# Side-chain swaps in a minibinder against a Solirubrobacterales GST N-terminal domain

A binder for this site has to cover exposed nonpolar side chains while accommodating the charged groups around them. The target, a GST N-terminal domain-containing protein from a Solirubrobacterales bacterium, presents a surface made mostly of loops, where tryptophan, leucine and tyrosine lie among arginines, aspartates and a lysine. Binding was never measured, and all the structures and outcomes here were computed.

Target sequence: MSTKLHTCGASWLKIDAHPCWTVEKALNERGVDYEAVRGPTYPRSRRKAIEEHTNQRLLPVIETADGTWIREDSKVLIERINTGEFD

Starting binder, 93 residues: GFSEEELREIRRRFRRIRKNVREILDRSSEEVFERIEEKLDKAARVGEDPKEVREVLEALESIKDPKDVKREAEDILEVIESMIDKKEKELSQ

This is the structural model for those sequences.
């Protein structure tokens, strides 16, 4: 099982203000082996799997190889990626 | 924050964007663009980084294909809402 990044479908929006992209960028720069699971971007109410597993609707969410679903602020996720937590 | 001049630039660029896509908008896409305008004004008011707002405007300017217009506008709207959510959390702390 590999790490999964639950991210919005707006992969074309590669700007610093876009939290989903900044986390994916950090995973790529670190060389983490992950699979991107994209969407739903809008509206947030369509994010049924995210809501079911994290009890909230925000993205991004990291699903670890052992099945833990992590929802944190993107800056915190990036720090955790950079320490090697998901290598 | 944004200066008055920067706010005028944002509004001017957004009016041009709406003019350029007007012929390909349907009613539901028009509603998304109305929401985007509202949220861009709010992003400026909460003091977002002008560079990041300009990147959003550049993304809006790239919308060309009628089949993609609503989806791409909704994508951009979600990013703007996320920017505002983060900034408001920072200001409340």
């Amino acid at each position: 099982m590999s790490t999964k990044l639950h991210t919005c479908g707006a992969s074309w929006l590669k700007i610093d203000a876009h939290p989903c992209w900044t986390v994916e960028k950090a995973l790529n720069e670190r060389g983490v082996d992950y699979e991107a699971v994209r969407g739903p971007t809008y509206p947030r109410s369509r994010r049924k799997a995210i809501e079911e597993h994290t009890n909230q609707r925000l993205l991004p969410v990291i699903e670890t190889a052992d099945g833990t679903w992590i929802r944190e602020d993107s800056k915190v996720l990036i720090e955790r990626i950079n320490t090697g937590e998901f290598d | 924050g944004f200066s008055e001049e920067e706010l005028r630039e944002i509004r001017r660029r957004f009016r041009r964007i709406r003019k350029n896509v007007r012929e390909i908008l349907d009613r539901s896409s028009e509603e998304v663009f109305e929401r985007i305008e509202e949220k861009l004004d709010k992003a400026a008011r909460v003091g977002e980084d002008p560079k990041e707002v300009r990147e959003v405007l550049e993304a809006l300017e790239s919308i060309k294909d009628p089949k993609d217009v609503k989806r791409e506008a909704e994508d951009i709207l979600e990013v703007i809402e996320s920017m505002i959510d983060k900034k408001e959390k920072e200001l409340s702390q």

The starting binder met the target mainly through helix 4. Its Asp75, Ile76 and Val79 lay against the target loop bearing Trp12, Leu13 and His18, while its Glu78 and Asp85 formed salt bridges with target arginines. Helix 3 touched the target's Ile15 and Ala17, and Arg35 of binder helix 2 was hydrogen-bonded to the target's Tyr42. A script chose the swaps, and each variant was built on and compared with the parent, meaning the best design up to that point.

## The middle of helix 4 and the loops facing it

With arginine in place of the binder's Glu78, the predicted affinity fell sharply. The glutamate had rested against the target's Thr41 and Arg44 and formed salt bridges with Arg44 and Arg47. The variant could not be placed on the target with confidence, so its contacts were uncertain. A long, positive side chain facing these arginines was probably repelled, and the swap was discarded.

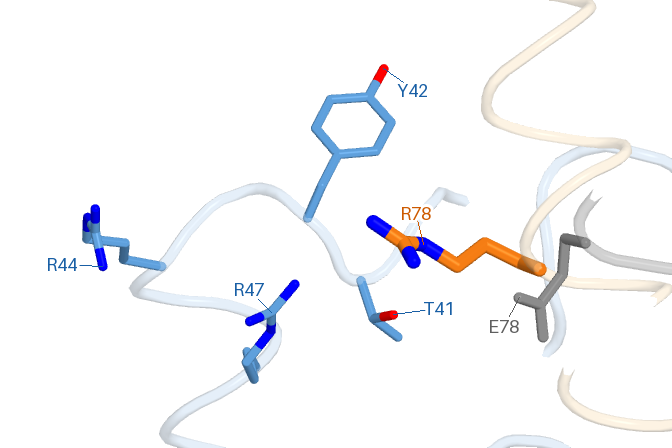
Arginine in place of Glu78 near the target's Thr41, Tyr42, Arg44 and Arg47, with the old side chain in gray, the new one in orange and target residues in blue. Each close-up shows one of several predicted models, with close polar atoms joined by dashes; only those that persist from model to model count as bonds in the text.

The variant with leucine in place of the binder's Met83 showed essentially unchanged binding in the prediction. Both side chains lay against the target's Ala17, suggesting that either nonpolar residue could cover this small methyl group. The parent kept methionine.

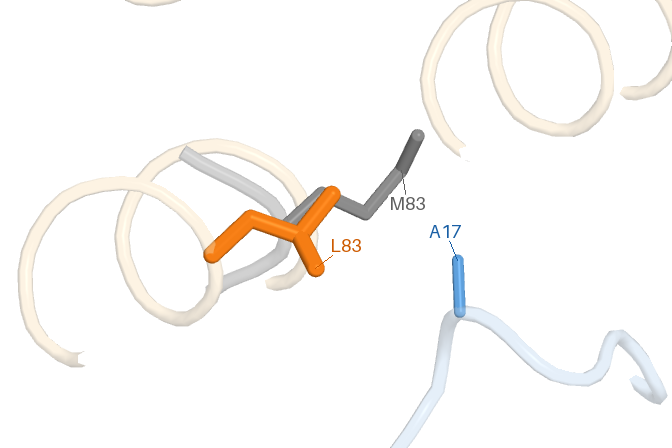
Leucine in place of Met83, beside the target's Ala17.

Following a double swap in the binder, isoleucine in place of Val56 and alanine in place of Val79, the target was predicted to be bound less well than by the parent. On helix 3, Val56 had grazed the target's Ile15, whereas isoleucine reached Ala17. On helix 4, Val79 had sat against the target's Leu13 and His18, but alanine only brushed these residues and Ala17. The binder's Met83 also lost its contact with Ala17. Poorer filling at position 79 was a plausible cause, although the swaps were not tested separately. Neither was retained.

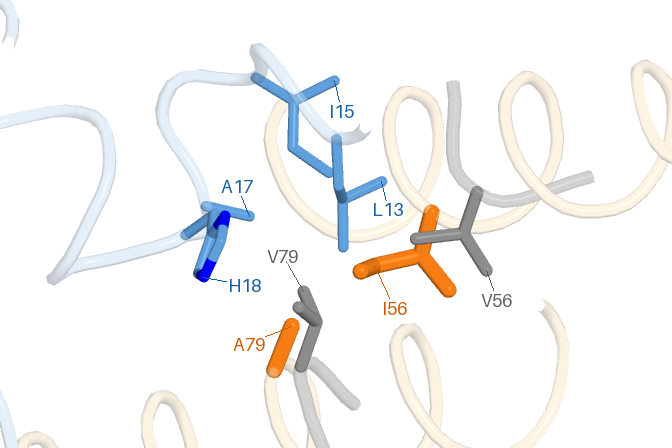
Alanine in place of Val79 and isoleucine in place of Val56, with the target's Leu13, Ile15, Ala17 and His18.

After aspartate was put in place of the binder's Leu77, the computed affinity stayed on a par with the parent's. Leucine had leaned on the target's Tyr42, while aspartate made no lasting contact with the target. The leucine contact therefore seemed to contribute little. The parent was left as it was.

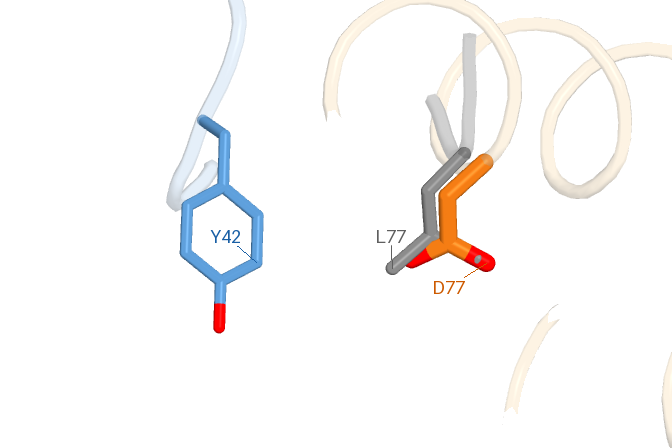
Aspartate in place of Leu77, shown with the target's Tyr42.

## The C-terminal end of helix 4 and the face of helix 3

The predicted effect of glutamate in place of the binder's Lys86 was an improvement in binding. The lysine had sat close to another positive charge, the target's Lys75. Glutamate instead settled against the target's Pro19, Asp73 and Ser74, formed a salt bridge with Arg71, and hydrogen-bonded to both the side chain and the backbone of Ser74. The binder's Lys89 also gained a salt bridge with Asp73. Relief of repulsion and the new polar contacts apparently outweighed the cost of bringing a carboxylate near Asp73. This variant became the parent.

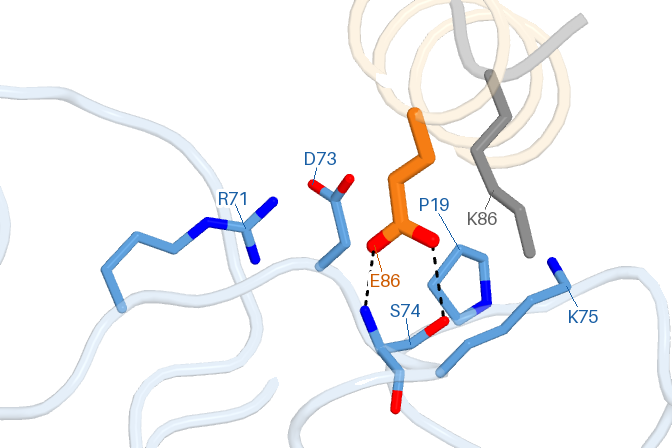
Glutamate in place of Lys86, among the target's Pro19, Arg71, Asp73, Ser74 and Lys75.

Next came lysine in place of Glu52, on binder helix 3, which raised the predicted affinity. Glutamate had touched the target's Ala17, and lysine lay against both Ala17 and Asp16. No salt bridge appeared, so the benefit may have come from the broader contact or from removing a negative charge near the aspartate. Lys52 was carried forward with Glu86.

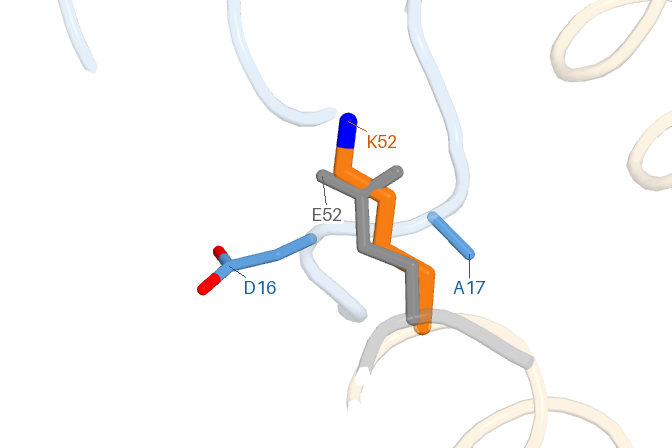
Lysine in place of Glu52, next to the target's Asp16 and Ala17.

With leucine in place of that new Lys52, the modelled affinity held steady. Leucine covered the target's Asp16 and Ala17 as lysine had. A positive charge thus appeared unnecessary, and what the two residues shared was a hydrocarbon surface and the absence of an acidic group. Lysine stayed in the parent.

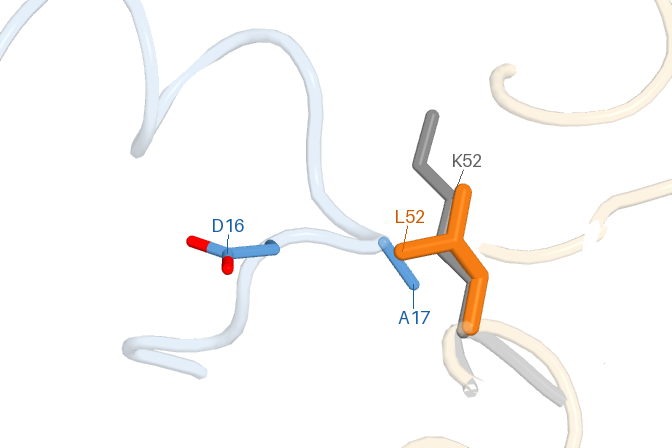
Leucine in place of Lys52, against the target's Asp16 and Ala17.

The variant carrying threonine in place of the binder's Ser62 and arginine in place of its Lys89 showed better predicted binding. Threonine, like serine, only skimmed the target's Trp12. Arginine preserved the lysine's contact and salt bridge with the target's Asp73, while coming near the like-charged Arg71. A guanidinium group can pair well with a carboxylate, but the contacts did not clearly explain the gain, and neither swap could be credited alone. Both entered the parent.

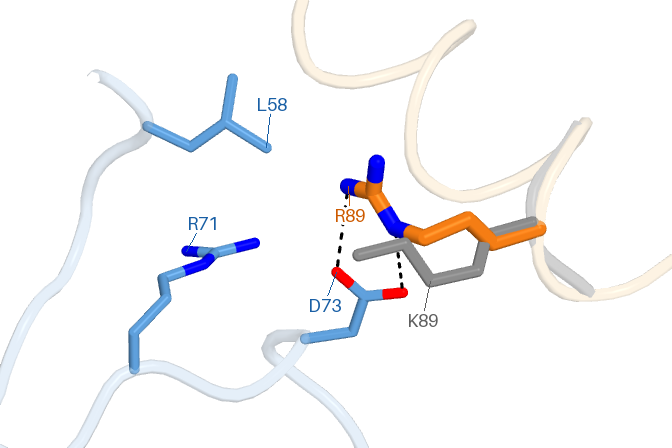
Arginine in place of Lys89, with the target's Leu58, Arg71 and Asp73.

## Helix 4 along the target's Trp12, Pro19 and Arg44

Following the introduction of isoleucine in place of the binder's Asp75, the target was expected to be bound more weakly than by the parent. Aspartate had contacted the target's Ala10 and Trp12 and hydrogen-bonded to the tryptophan. Isoleucine still touched Trp12 and reached Thr41 and Tyr42, but its side chain could not form a hydrogen bond. The binder's Ile76, Leu77 and Val79 also lost contact with the target's Leu13, Tyr42 and Ala17, respectively. The aspartate may have helped to position this stretch of helix, and it was kept.

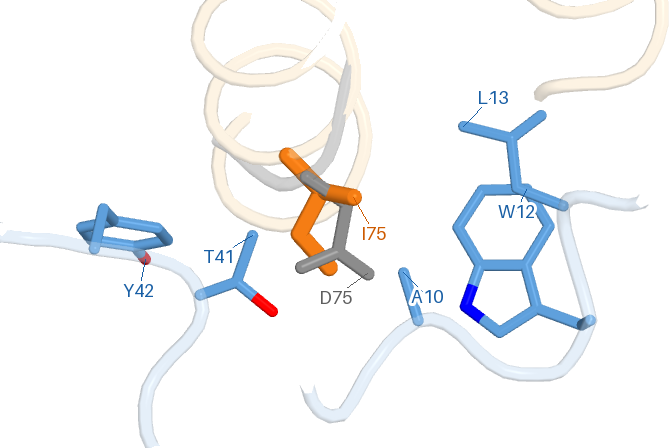
Isoleucine in place of Asp75, with the target's Ala10, Trp12, Leu13, Thr41 and Tyr42.

After leucine was put in place of the binder's Thr62 and phenylalanine in place of its Ser82, the model indicated a large loss in affinity. Position 62 gave up its faint contact with the target's Trp12. Ser82 had rested on the target's Pro19, and phenylalanine extended beyond it to Arg47, Leu58 and Leu59. The binder's Asp75 gained contact and a hydrogen bond with the target's Thr41, but its Lys52 left Asp16 and its Val79 left Ala17. The ring may have wedged the binder out of position, although an effect of Leu62 could not be excluded. Both swaps were dropped.

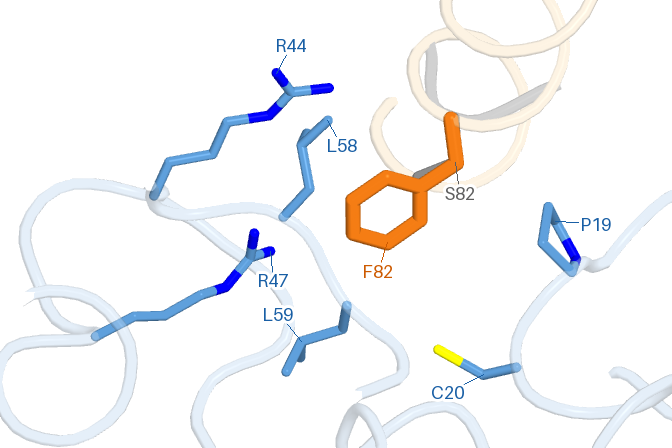
Phenylalanine in place of Ser82, among the target's Pro19, Cys20, Arg44, Arg47, Leu58 and Leu59.

The computed effect of asparagine in place of the binder's Glu81 was neutral. Each side chain made only glancing contact with the target's Arg44, which may explain why the charge was dispensable. The binder's Leu77 lost its contact with the target's Tyr42, again without evident cost. Glu81 remained in the parent.

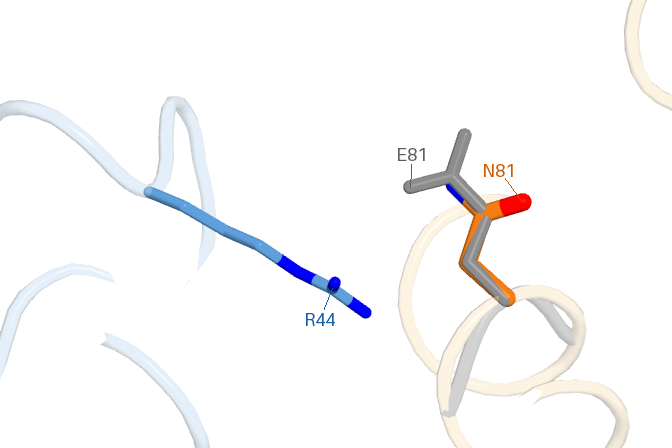
Asparagine in place of Glu81, near the target's Arg44.

Serine in place of the binder's Glu78 neither raised nor lowered the predicted affinity appreciably. The salt bridges with the target's Arg44 and Arg47 disappeared, and the binder's Val79 lost contact with the target's Leu13. Serine, however, hydrogen-bonded to Arg47 and the backbone of Thr41 and nestled against Thr41 and Tyr42. These interactions probably compensated, implying that the position did not strictly require a negative charge. The parent retained glutamate.

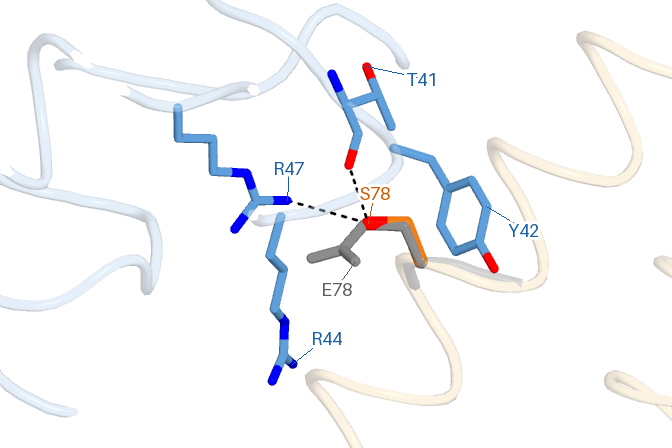
Serine in place of Glu78, with the target's Thr41, Tyr42, Arg44 and Arg47.

## The ends and center of helix 4

With lysine in place of the binder's Glu72, the predicted affinity was about level with the parent's. Both residues lay against the target's Trp12. Tolerance of the charge reversal suggested that the contact relied on the methylene groups common to both side chains. The swap was not adopted.

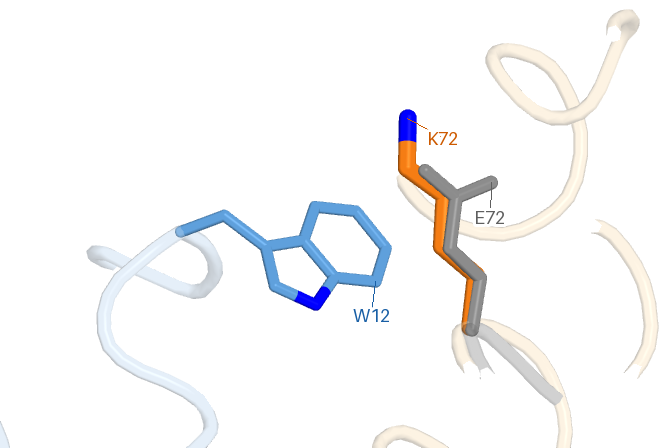
Lysine in place of Glu72, beside the target's Trp12.

The variant with phenylalanine in place of the binder's Glu81 and glutamine in place of its Arg89 showed poorer binding in the model. Phenylalanine only grazed the target's Tyr42 and Arg44. Glutamine lacked the arginine's salt bridge with the target's Asp73 and made marginal contact with Leu58, Arg71 and Asp73. The binder's Lys52 also lost contact with the target's Asp16. Since position 81 had tolerated asparagine, the missing salt bridge was a reasonable suspect, but the bulky phenylalanine could also have contributed. Neither swap was kept.

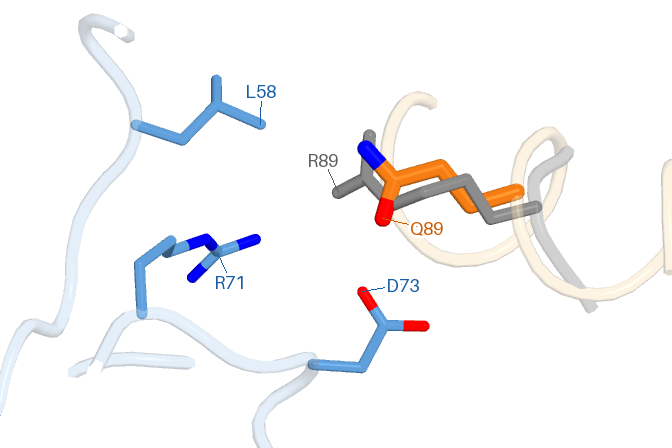
Glutamine in place of Arg89, shown with the target's Leu58, Arg71 and Asp73.

When arginine in place of the binder's Glu78 was tried again, now on the current parent, the target was predicted to be bound less well. The glutamate's salt bridges with the target's Arg44 and Arg47 were lost, and arginine found no stable partner. The binder's Glu74 and Leu77 came away from the target's Tyr42, and its Val79 from Ala17. Because serine had been tolerated, the arginine's charge and bulk were likelier causes than the missing salt bridges alone. Glu78 was retained.

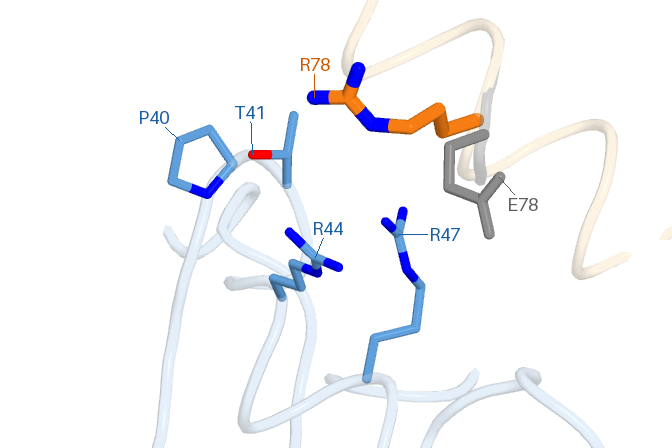
Arginine in place of Glu78, with the target's Pro40, Thr41, Arg44 and Arg47.

After phenylalanine was put in place of the binder's Val79, the predicted affinity dropped far below the parent's. The ring touched the same target residues as valine: Leu13, Ala17 and His18. Elsewhere, however, the binder's Lys52, Glu74 and Glu78 no longer rested against the target's Asp16, Tyr42 and Arg44, respectively. The larger side chain probably overfilled the space and propped the surfaces apart. The swap was rejected.

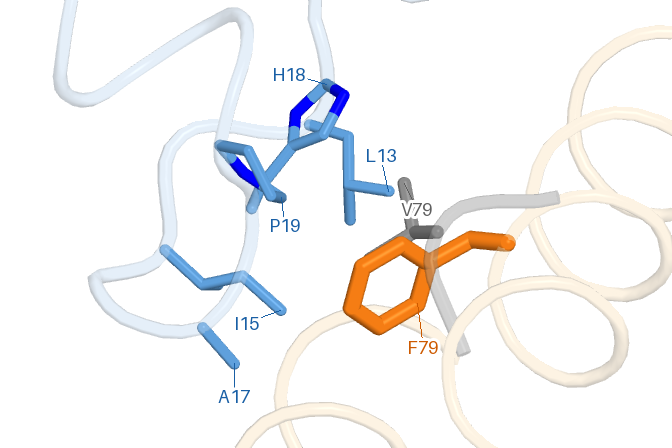
Phenylalanine in place of Val79, among the target's Leu13, Ile15, Ala17, His18 and Pro19.

Methionine in place of the binder's Glu90 had a neutral effect on predicted binding. Glutamate had been at the limit of contact with the target's Lys75, and methionine made no consistent contact, as might be expected at the fringe of the site. The parent was unchanged.

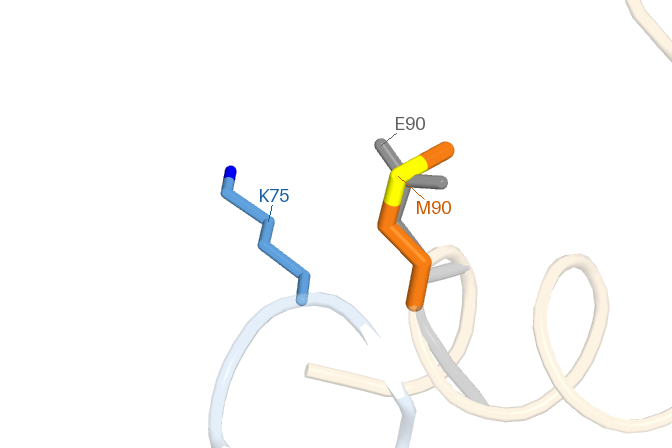
Methionine in place of Glu90, shown with the target's Lys75.

## The resulting complex

The best design overall carried Lys52, Thr62, Glu86 and Arg89. It was predicted to bind far better than the starting design, and its interface was modelled with confidence. The binder's Glu86 kept its hydrogen bonds to the target's Ser74, although the salt bridge with Arg71 was not evident in this model. On helix 3, the binder's Glu55 hydrogen-bonded to the backbone of the target's Asp16 and Ala17.

Final binder: GFSEEELREIRRRFRRIRKNVREILDRSSEEVFERIEEKLDKAARVGEDPKKVREVLEALETIKDPKDVKREAEDILEVIESMIDEKERELSQ

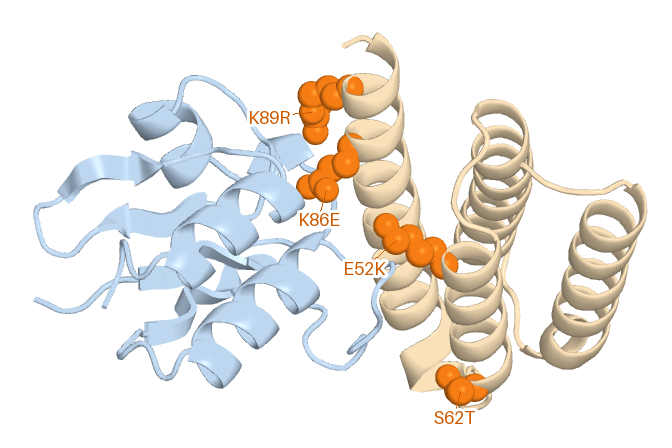
The whole final complex, with the target in pale blue, the binder in pale orange and the side chains that differ from the start as orange spheres.

## What the target wants from a binder

The predictions favored an interface carried by binder helix 4, with modestly sized side chains at its center. Position 79 suited valine against the target's Leu13, Ala17 and His18, and position 75 suited an aspartate hydrogen-bonded to Trp12. Position 78 accepted glutamate or serine, each able to engage the target's Arg47. A small residue at 82, over the target's Pro19, also appeared preferable, though that evidence came from a double swap.

Toward the end of the helix, the predictions favored glutamate at 86, facing the target's Ser74, and, less certainly, a basic residue at 89 to pair with its Asp73. On helix 3, lysine or leucine at 52 suited the target's Asp16 and Ala17 better than glutamate did. Binder positions 72, 77, 81, 83 and 90 tolerated the single swaps tried, while the contacts of Arg35, Glu55, Glu74, Ile76 and Asp85 were never tested directly.

The predictions argued against arginine at 78, lysine at 86, isoleucine at 75 and phenylalanine at 79, and more tentatively against alanine at 79 and phenylalanine at 82. They favored a close fit and compatible polar groups over added hydrophobic bulk.